# Side-chain swaps in a minibinder against a Myxococcota periplasmic heavy metal sensor

The starting design was a 94-residue minibinder that lay against the helices of a periplasmic heavy metal sensor from Myxococcota. All structures and outcomes here were computed, and none was tested experimentally.

Target sequence: MRRARRCHGYGHHGHGGHWHGWHHHHGRHGGRNRWMLHAALARIDATPAQERVIVGEIEKLQERMYGARTSLKDAKPDLAAAVRGPVLDDAALGALLGRVDASTGEARTAVLDALRNIHAVLDDRQRQTVGDLIDRNGGGFWRRGPYR

Starting binder: SELLFLFSSDNDEDIKALIKFLQALLEKAQKEGDKKGINKAAFLLFIVSVDDNEEFFEATDSIFEKLVKSNPNDSELPIVYFAFQAFVSVDDDD

Folding the sequences together gives this model.
Amino acid sequence: MRRARRCHGYGHHGHGGHWHGWHHHHGRHGGRNRWMLHAALARIDATPAQERVIVGEIEKLQERMYGARTSLKDAKPDLAAAVRGPVLDDAALGALLGRVDASTGEARTAVLDALRNIHAVLDDRQRQTVGDLIDRNGGGFWRRGPYR
Amino acid sequence: SELLFLFSSDNDEDIKALIKFLQALLEKAQKEGDKKGINKAAFLLFIVSVDDNEEFFEATDSIFEKLVKSNPNDSELPIVYFAFQAFVSVDDDD
């Protein structure tokens, strides 16, 4: 999401190169993401105010998940150092495993926070629709609906 | 120890191998009834799949769909899958 572009678009320069790195996301989504979001929001008849909150929460989730992933990637030098010696460095391996555990904890917290905050802005009918989609293994909520 | 290097890798082939490993770990945990193992591996699968690759998203989506179907009494797995789908639904397009 280029939310920061919209923020800078408050009558200023638009996309500044020194603002949050969200605008440098790679093309990981395969090119259908914009209509998937619109389809999901239309499915629950989200108001513009609800849409702002939902998109913002998903963007916060994305940032936190990227952070969790980066924490694992940053462990590579420490892991390499741990295996180079004649004796495996158990303390360094323990620290790496601790990073894995911390990353899964952060991911869980990020998911629950997003769910809680999105739930808080929905009405009862919208909540039932979301619950029904979760019960059906989430198959169509964020994507195009069933074939007709 | 080569497995631990996969967790730290940003190489696409290594990430593909890591996703396959996590799928196998999930299958083993399911067979053993290890609910803690399932939960941990599911979040790891989400975390390692966030890199920019549609193939990762598709592979992970397929694994999550099967995982949720195979564990109907688990209340957290559908939530993780829902969050993963939300994660992939918002992009940098205007």

Binder helix 1 set L4 and F5 against target L79. Helix 3 placed F43, L44 and I47 along the target stretch from V100 to V111, and helix 5 gathered F82, Q85, A86 and S89 around target W142. Each step was made on, and compared with, the template: the best design up to that point.

## Helices 3 and 5 and the flanking salt bridges

In step 1, I47W/I79M was expected to be a far weaker binder. Binder I47 had nestled among target A68, R69, S103, T104 and A107, and I79 against target L115, but the variant could not be placed reliably. Tryptophan may have been too bulky, although its effect was not isolated.

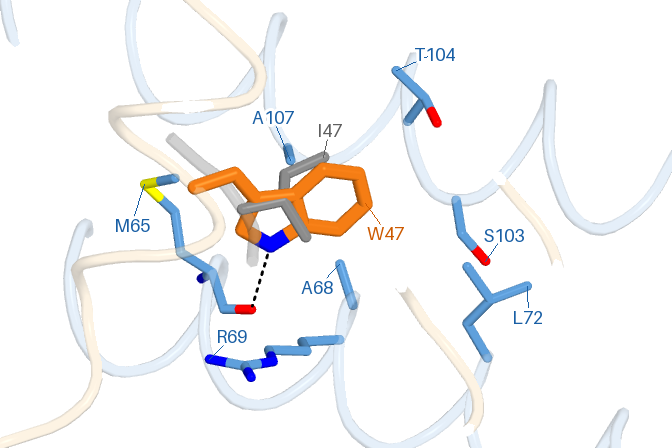
I47W near target A68, R69, T104 and A107, with the old side chain gray, the new one orange and target residues blue. These views use one predicted model apiece and draw its polar contacts as dashes; the discussion ignores those that don't recur across predictions.

Step 2, K40R/E76A/F82I, was strongly disfavored by the calculation. Binder K40 and E76 had formed salt bridges with target D101 and R108, while F82 lay against target V130, I134, F141 and W142. No dependable pose emerged, perhaps because an acid and an aromatic ring were removed together.

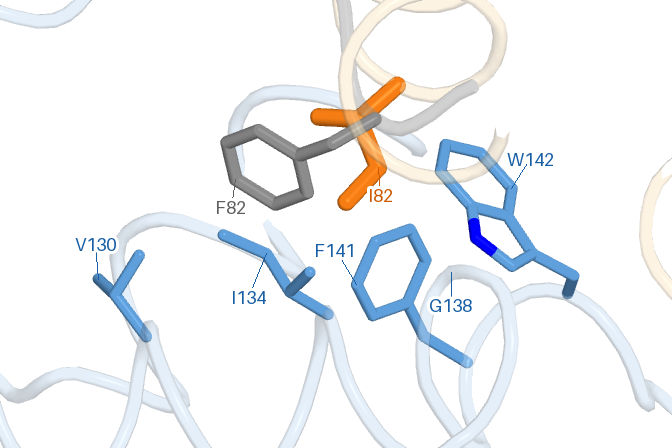
F82I beside target V130, I134, F141 and W142.

D51L/F82P, in step 3, was expected to reduce affinity sharply, and the binder's position became uncertain. Leucine could not keep the salt bridge from D51 to target K73. Proline removed the ring beside target F141 and W142 and, lacking a backbone amide hydrogen, may have distorted helix 5.

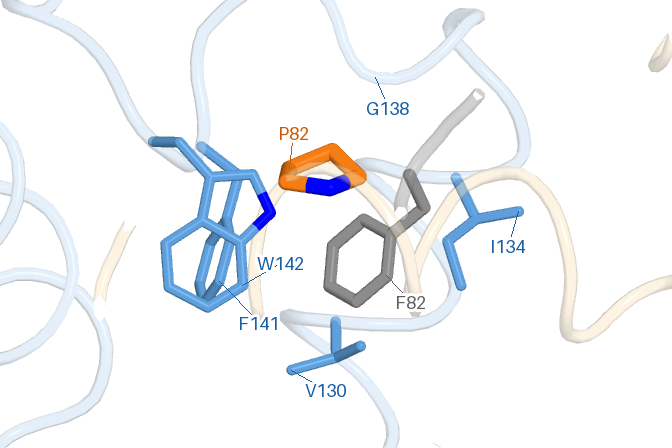
F82P laid onto the template's pose, near target I134, F141 and W142.

Step 4 introduced K69N/Y81H/F87D, which the calculation heavily disfavored, finding no convincing placement. Binder K69 had lacked a steady partner and Y81 had only grazed target N137, whereas F87 had rested on target Q62 and M65. A charge in place of that ring was a plausible cause.

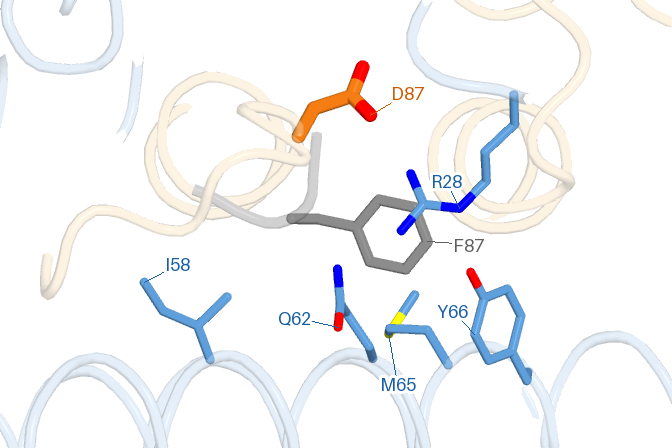
F87D laid onto the template's pose, near target Q62, M65 and Y66.

In step 5, F43Y/D91S was expected to enhance affinity. Binder Y43 kept its ring on target A107, R108 and V111, though no longer on T104. D91 had hydrogen-bonded to target N33, while S91 merely brushed target Q62 and Y66. The pose shifted, bringing binder P78 onto target I134 and F82 onto target G138, and breaking the hydrogen bond from binder N39 to target R108. The added packing may have helped, but neither swap could be credited alone. This variant became the template.

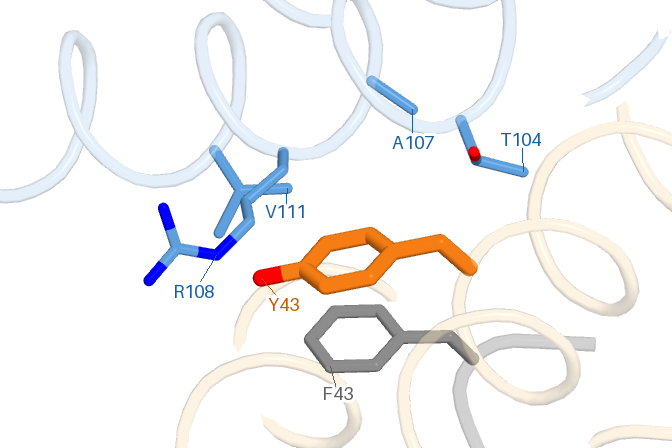
F43Y against target T104, A107, R108 and V111.

## The surface around target R69 and K73

Step 6, I47W/V88Q, was expected to give a much weaker binder. W47 stayed in the isoleucine's site, reaching target L72 and hydrogen-bonding to T104, and Q88 turned a slight contact with target N33 into a backbone hydrogen bond. However, the binder moved, and helix 1 lost contacts with target R69, K73 and L79. The larger ring may have displaced it.

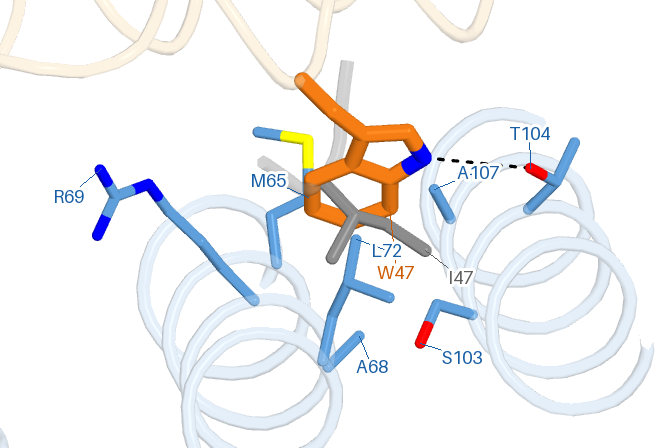
I47W among target A68, R69, L72, S103 and T104.

The calculation strongly disfavored I47S/D51N in step 7. Serine exchanged the broad packing of I47 for a hydrogen bond to target S103, and neutral N51 retained only a faint contact with target K73. Taken with the tryptophan variants, this suggested that position 47 suited a medium-sized hydrophobic residue, although the lost salt bridge may also have mattered.

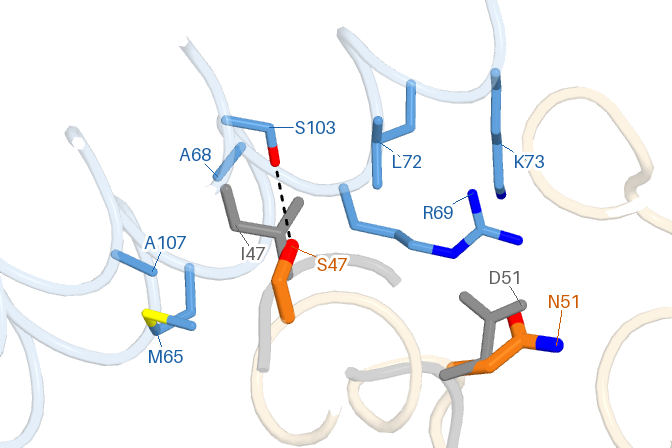
I47S/D51N near target A68, R69, K73 and S103.

With F7L/F57I in step 8, predicted affinity was essentially unchanged, and the template stayed. L7 kept the backbone hydrogen bond to target R69 and added packing on V100, while binder position 57 remained without a steady partner. The pose shifted, and some packing on target K73, I134 and G138 lapsed without evident net cost.

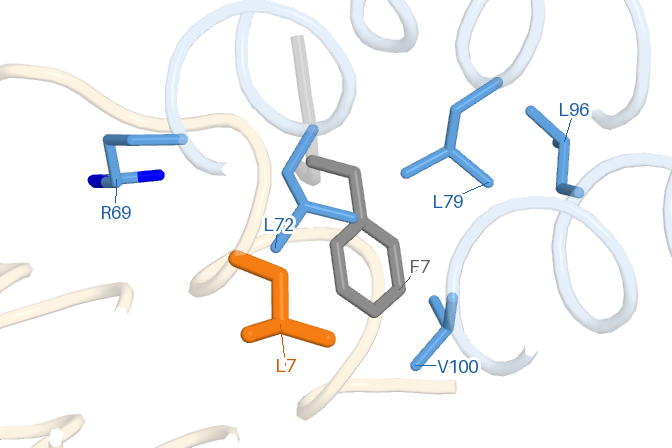
F7L near target R69, L72 and V100.

V48E/V50F, in step 9, was expected to reduce affinity greatly. V48 had scarcely reached target R69, whereas E48 formed a salt bridge with target K76. F50 covered target Y66 and R69 as valine had. A shift cost binder F7 and S9 their backbone hydrogen bonds to target R69, which may have outweighed the new charge pair.

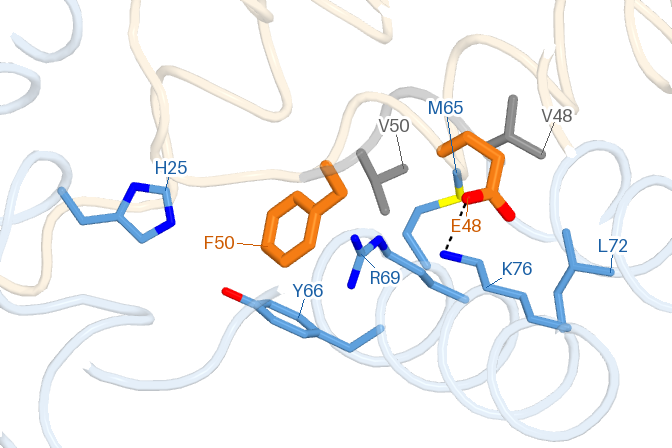
V48E/V50F beside target Y66, R69 and K76.

## Helix 1 and the far end of helix 5

Step 10, A86G/V88A, was expected to yield a weaker binder. A86 had fitted against target I58 and W142, which glycine hardly reached, and position 88 only skimmed target N33 in either form. Glycine probably sacrificed both packing and helix stability. Salt bridges to target R69 and K73, gained in the shifted pose, did not compensate.

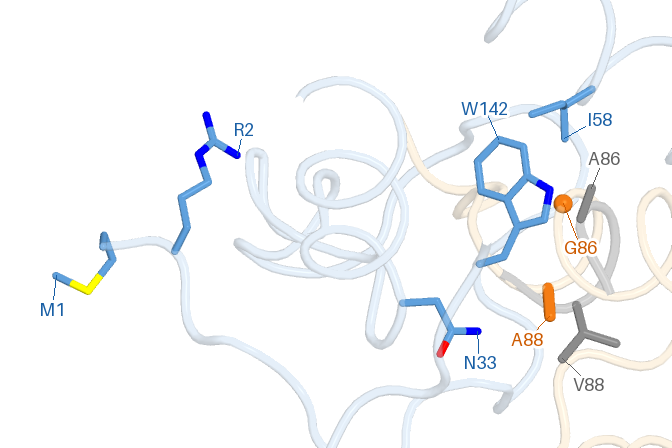
A86G/V88A near target N33, I58 and W142.

The calculation neither favored nor disfavored E2D/D92Y in step 11, and the swaps were not kept. Binder position 2 had no lasting target contact before or after. Position 92 traded glancing contacts with target N33 and R144 for equally light ones with R32 and M36, consistent with a peripheral role.

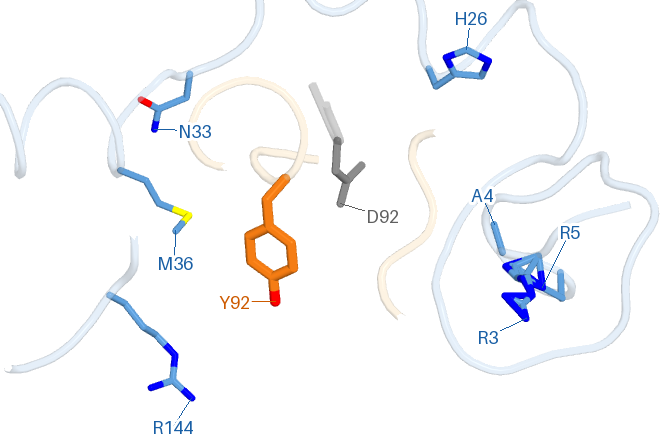
D92Y near target N33, M36 and R144.

In step 12, S8Q/F46L/F87S was expected to reduce affinity. Q8 stayed against target K73 and K76 and added a hydrogen bond to the K73 backbone, and L46 still met target M65. S87 made a backbone hydrogen bond to target Q62 but gave up the ring's packing on Q62 and Y66. As in step 4, losing F87 may have been costly, though the shifted binder also lost its F7 hydrogen bond to target R69.

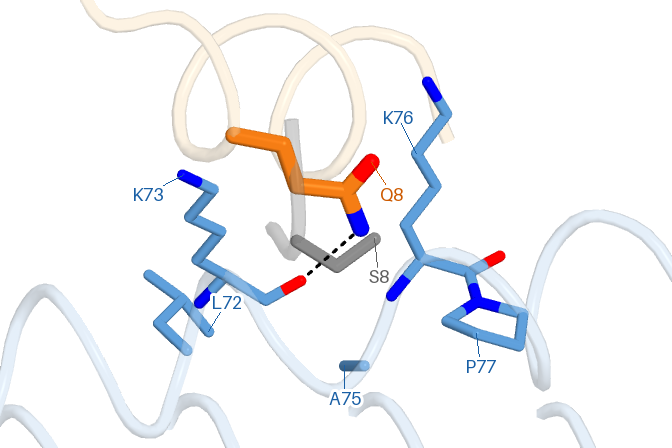
S8Q beside target L72, K73 and K76.

L4A/E76Y/S91Q, in step 13, was heavily disfavored by the calculation, and no trustworthy pose was found. Alanine shortened a side chain that had leaned on target L96, and tyrosine removed the charge paired with target R108. S91 had made only marginal contact with target Q62 and Y66, so the other swaps seemed likelier causes.

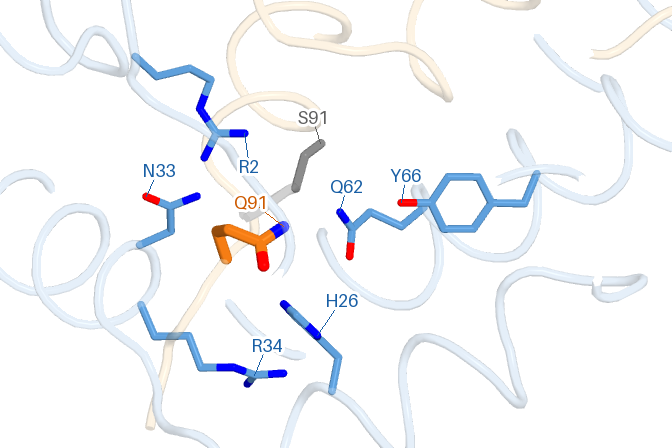
S91Q laid onto the template's pose, near target N33, Q62 and Y66.

## Helices 1 and 3 and the edges of helix 5

Step 14, F5Y/Y43K/K69H, was expected to produce a far weaker binder, which adopted a different pose. Y43 had covered target A107, R108 and V111, but K43 lay on target L97 and V100 and paired with D101. Y5 lost the contact with target L79, and binder position 69 still had no steady partner. Lysine may have been repelled by target R108 and drawn toward the acid.

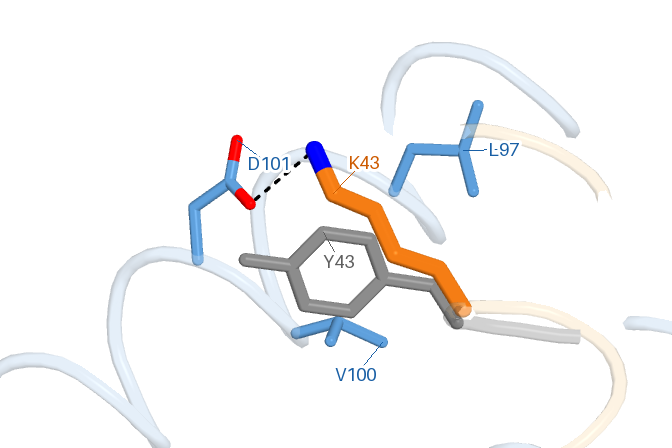
Y43K with target L97, V100 and D101, the old binder laid onto the new pose.

F5L/S8L/D52S left expected affinity about the same in step 15 and was not carried forward. L5 took over the ring's contact with target L79. L8 spread across target L72, A75, K76 and L79, where serine had met K73 and K76, and S52 lost a contact with target R6. The wider hydrophobic coverage brought no net gain in this combination.

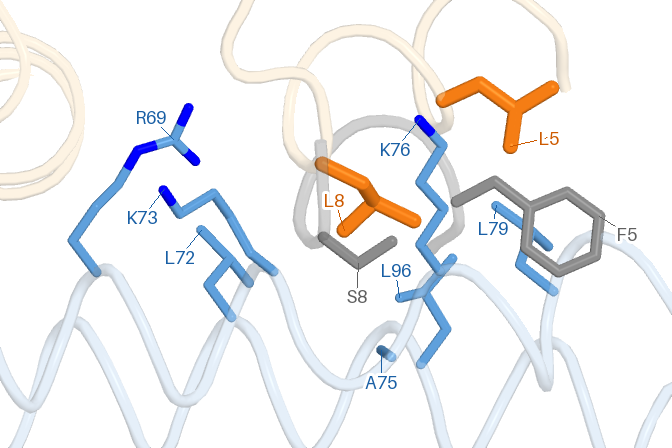
F5L/S8L against target L72, A75, K76 and L79.

In step 16, Y43W/L44N/K69Y was expected to reduce affinity severely. W43 kept the tyrosine's partners and added target T104, while Y69, like K69, found no steady partner. N44 replaced leucine's packing on target V100 and T104 with a hydrogen bond to T104, and the shifted binder lost backbone hydrogen bonds to target R69. Extra bulk at 43 or a polar group at 44 could have been responsible.

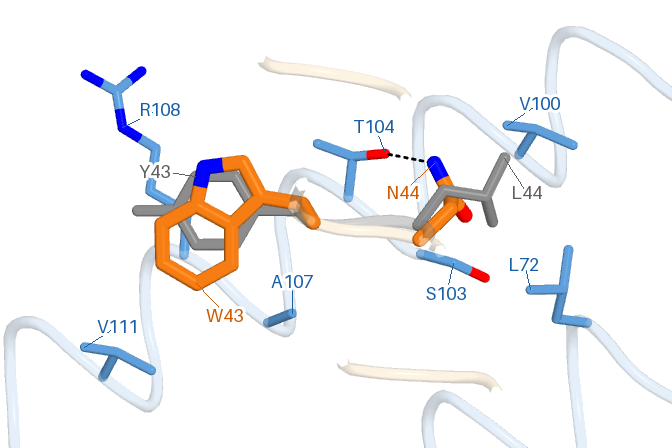
Y43W/L44N along target V100, T104, R108 and V111.

Step 17, L6A/P78K/D92N, was expected to give a stronger binder. K78 kept proline's contact with target I134, extended to D135 and hydrogen-bonded to its backbone. A6 newly grazed target R69, and N92 lost the light contacts of D92. Elsewhere, binder D10 gained a salt bridge to target K73, I79 reached target I134, and Q85 hydrogen-bonded to the backbone of target N137. Lysine's reach and better fit within a helix may explain the gain, but no variant tested it alone. All three swaps were kept.

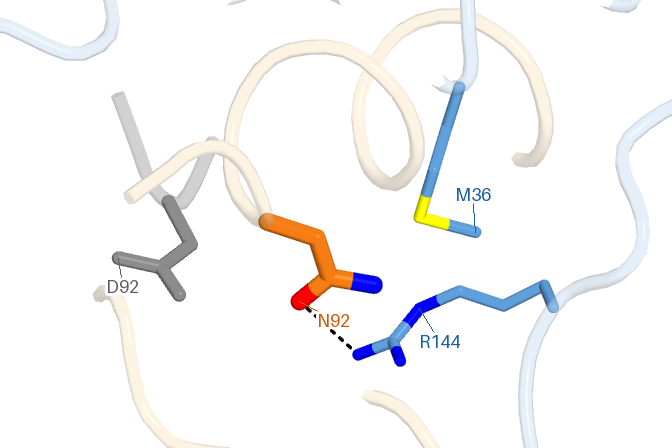
D92N near target M36 and R144, the old binder laid onto the new pose.

## The interface as a whole

The best design overall came from step 17 and differed from the start by L6A/F43Y/P78K/D91S/D92N.

Final binder: SELLFAFSSDNDEDIKALIKFLQALLEKAQKEGDKKGINKAAYLLFIVSVDDNEEFFEATDSIFEKLVKSNPNDSELKIVYFAFQAFVSVSNDD

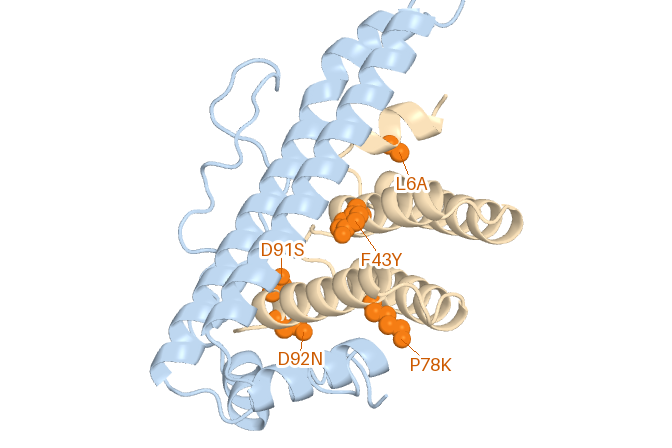
The final complex, with the target pale blue, the binder pale orange and the side chains changed from the start as orange spheres.

Because every step combined swaps, the preferences at single positions remained inferences. On binder helix 3, the predictions favored tyrosine at 43 against target A107, R108 and V111, leucine at 44 on target V100 and T104, and isoleucine at 47 between target A68 and A107. On helix 5, they favored phenylalanine at 82 by target F141 and W142 and at 87 by target Q62 and Y66, alanine at 86, and lysine at 78 reaching target D135.

Around this core, favored designs kept hydrophobic residues at binder positions 4 and 5, acids at 51 and 76 facing target K73 and R108, and backbone hydrogen bonds to target R69. The predictions argued against tryptophan or serine at 47, lysine or tryptophan at 43, asparagine at 44, glycine at 86, and removal of the rings at 82 or 87. New polar contacts generally did not offset the loss of core packing or of the backbone hydrogen bonds to target R69.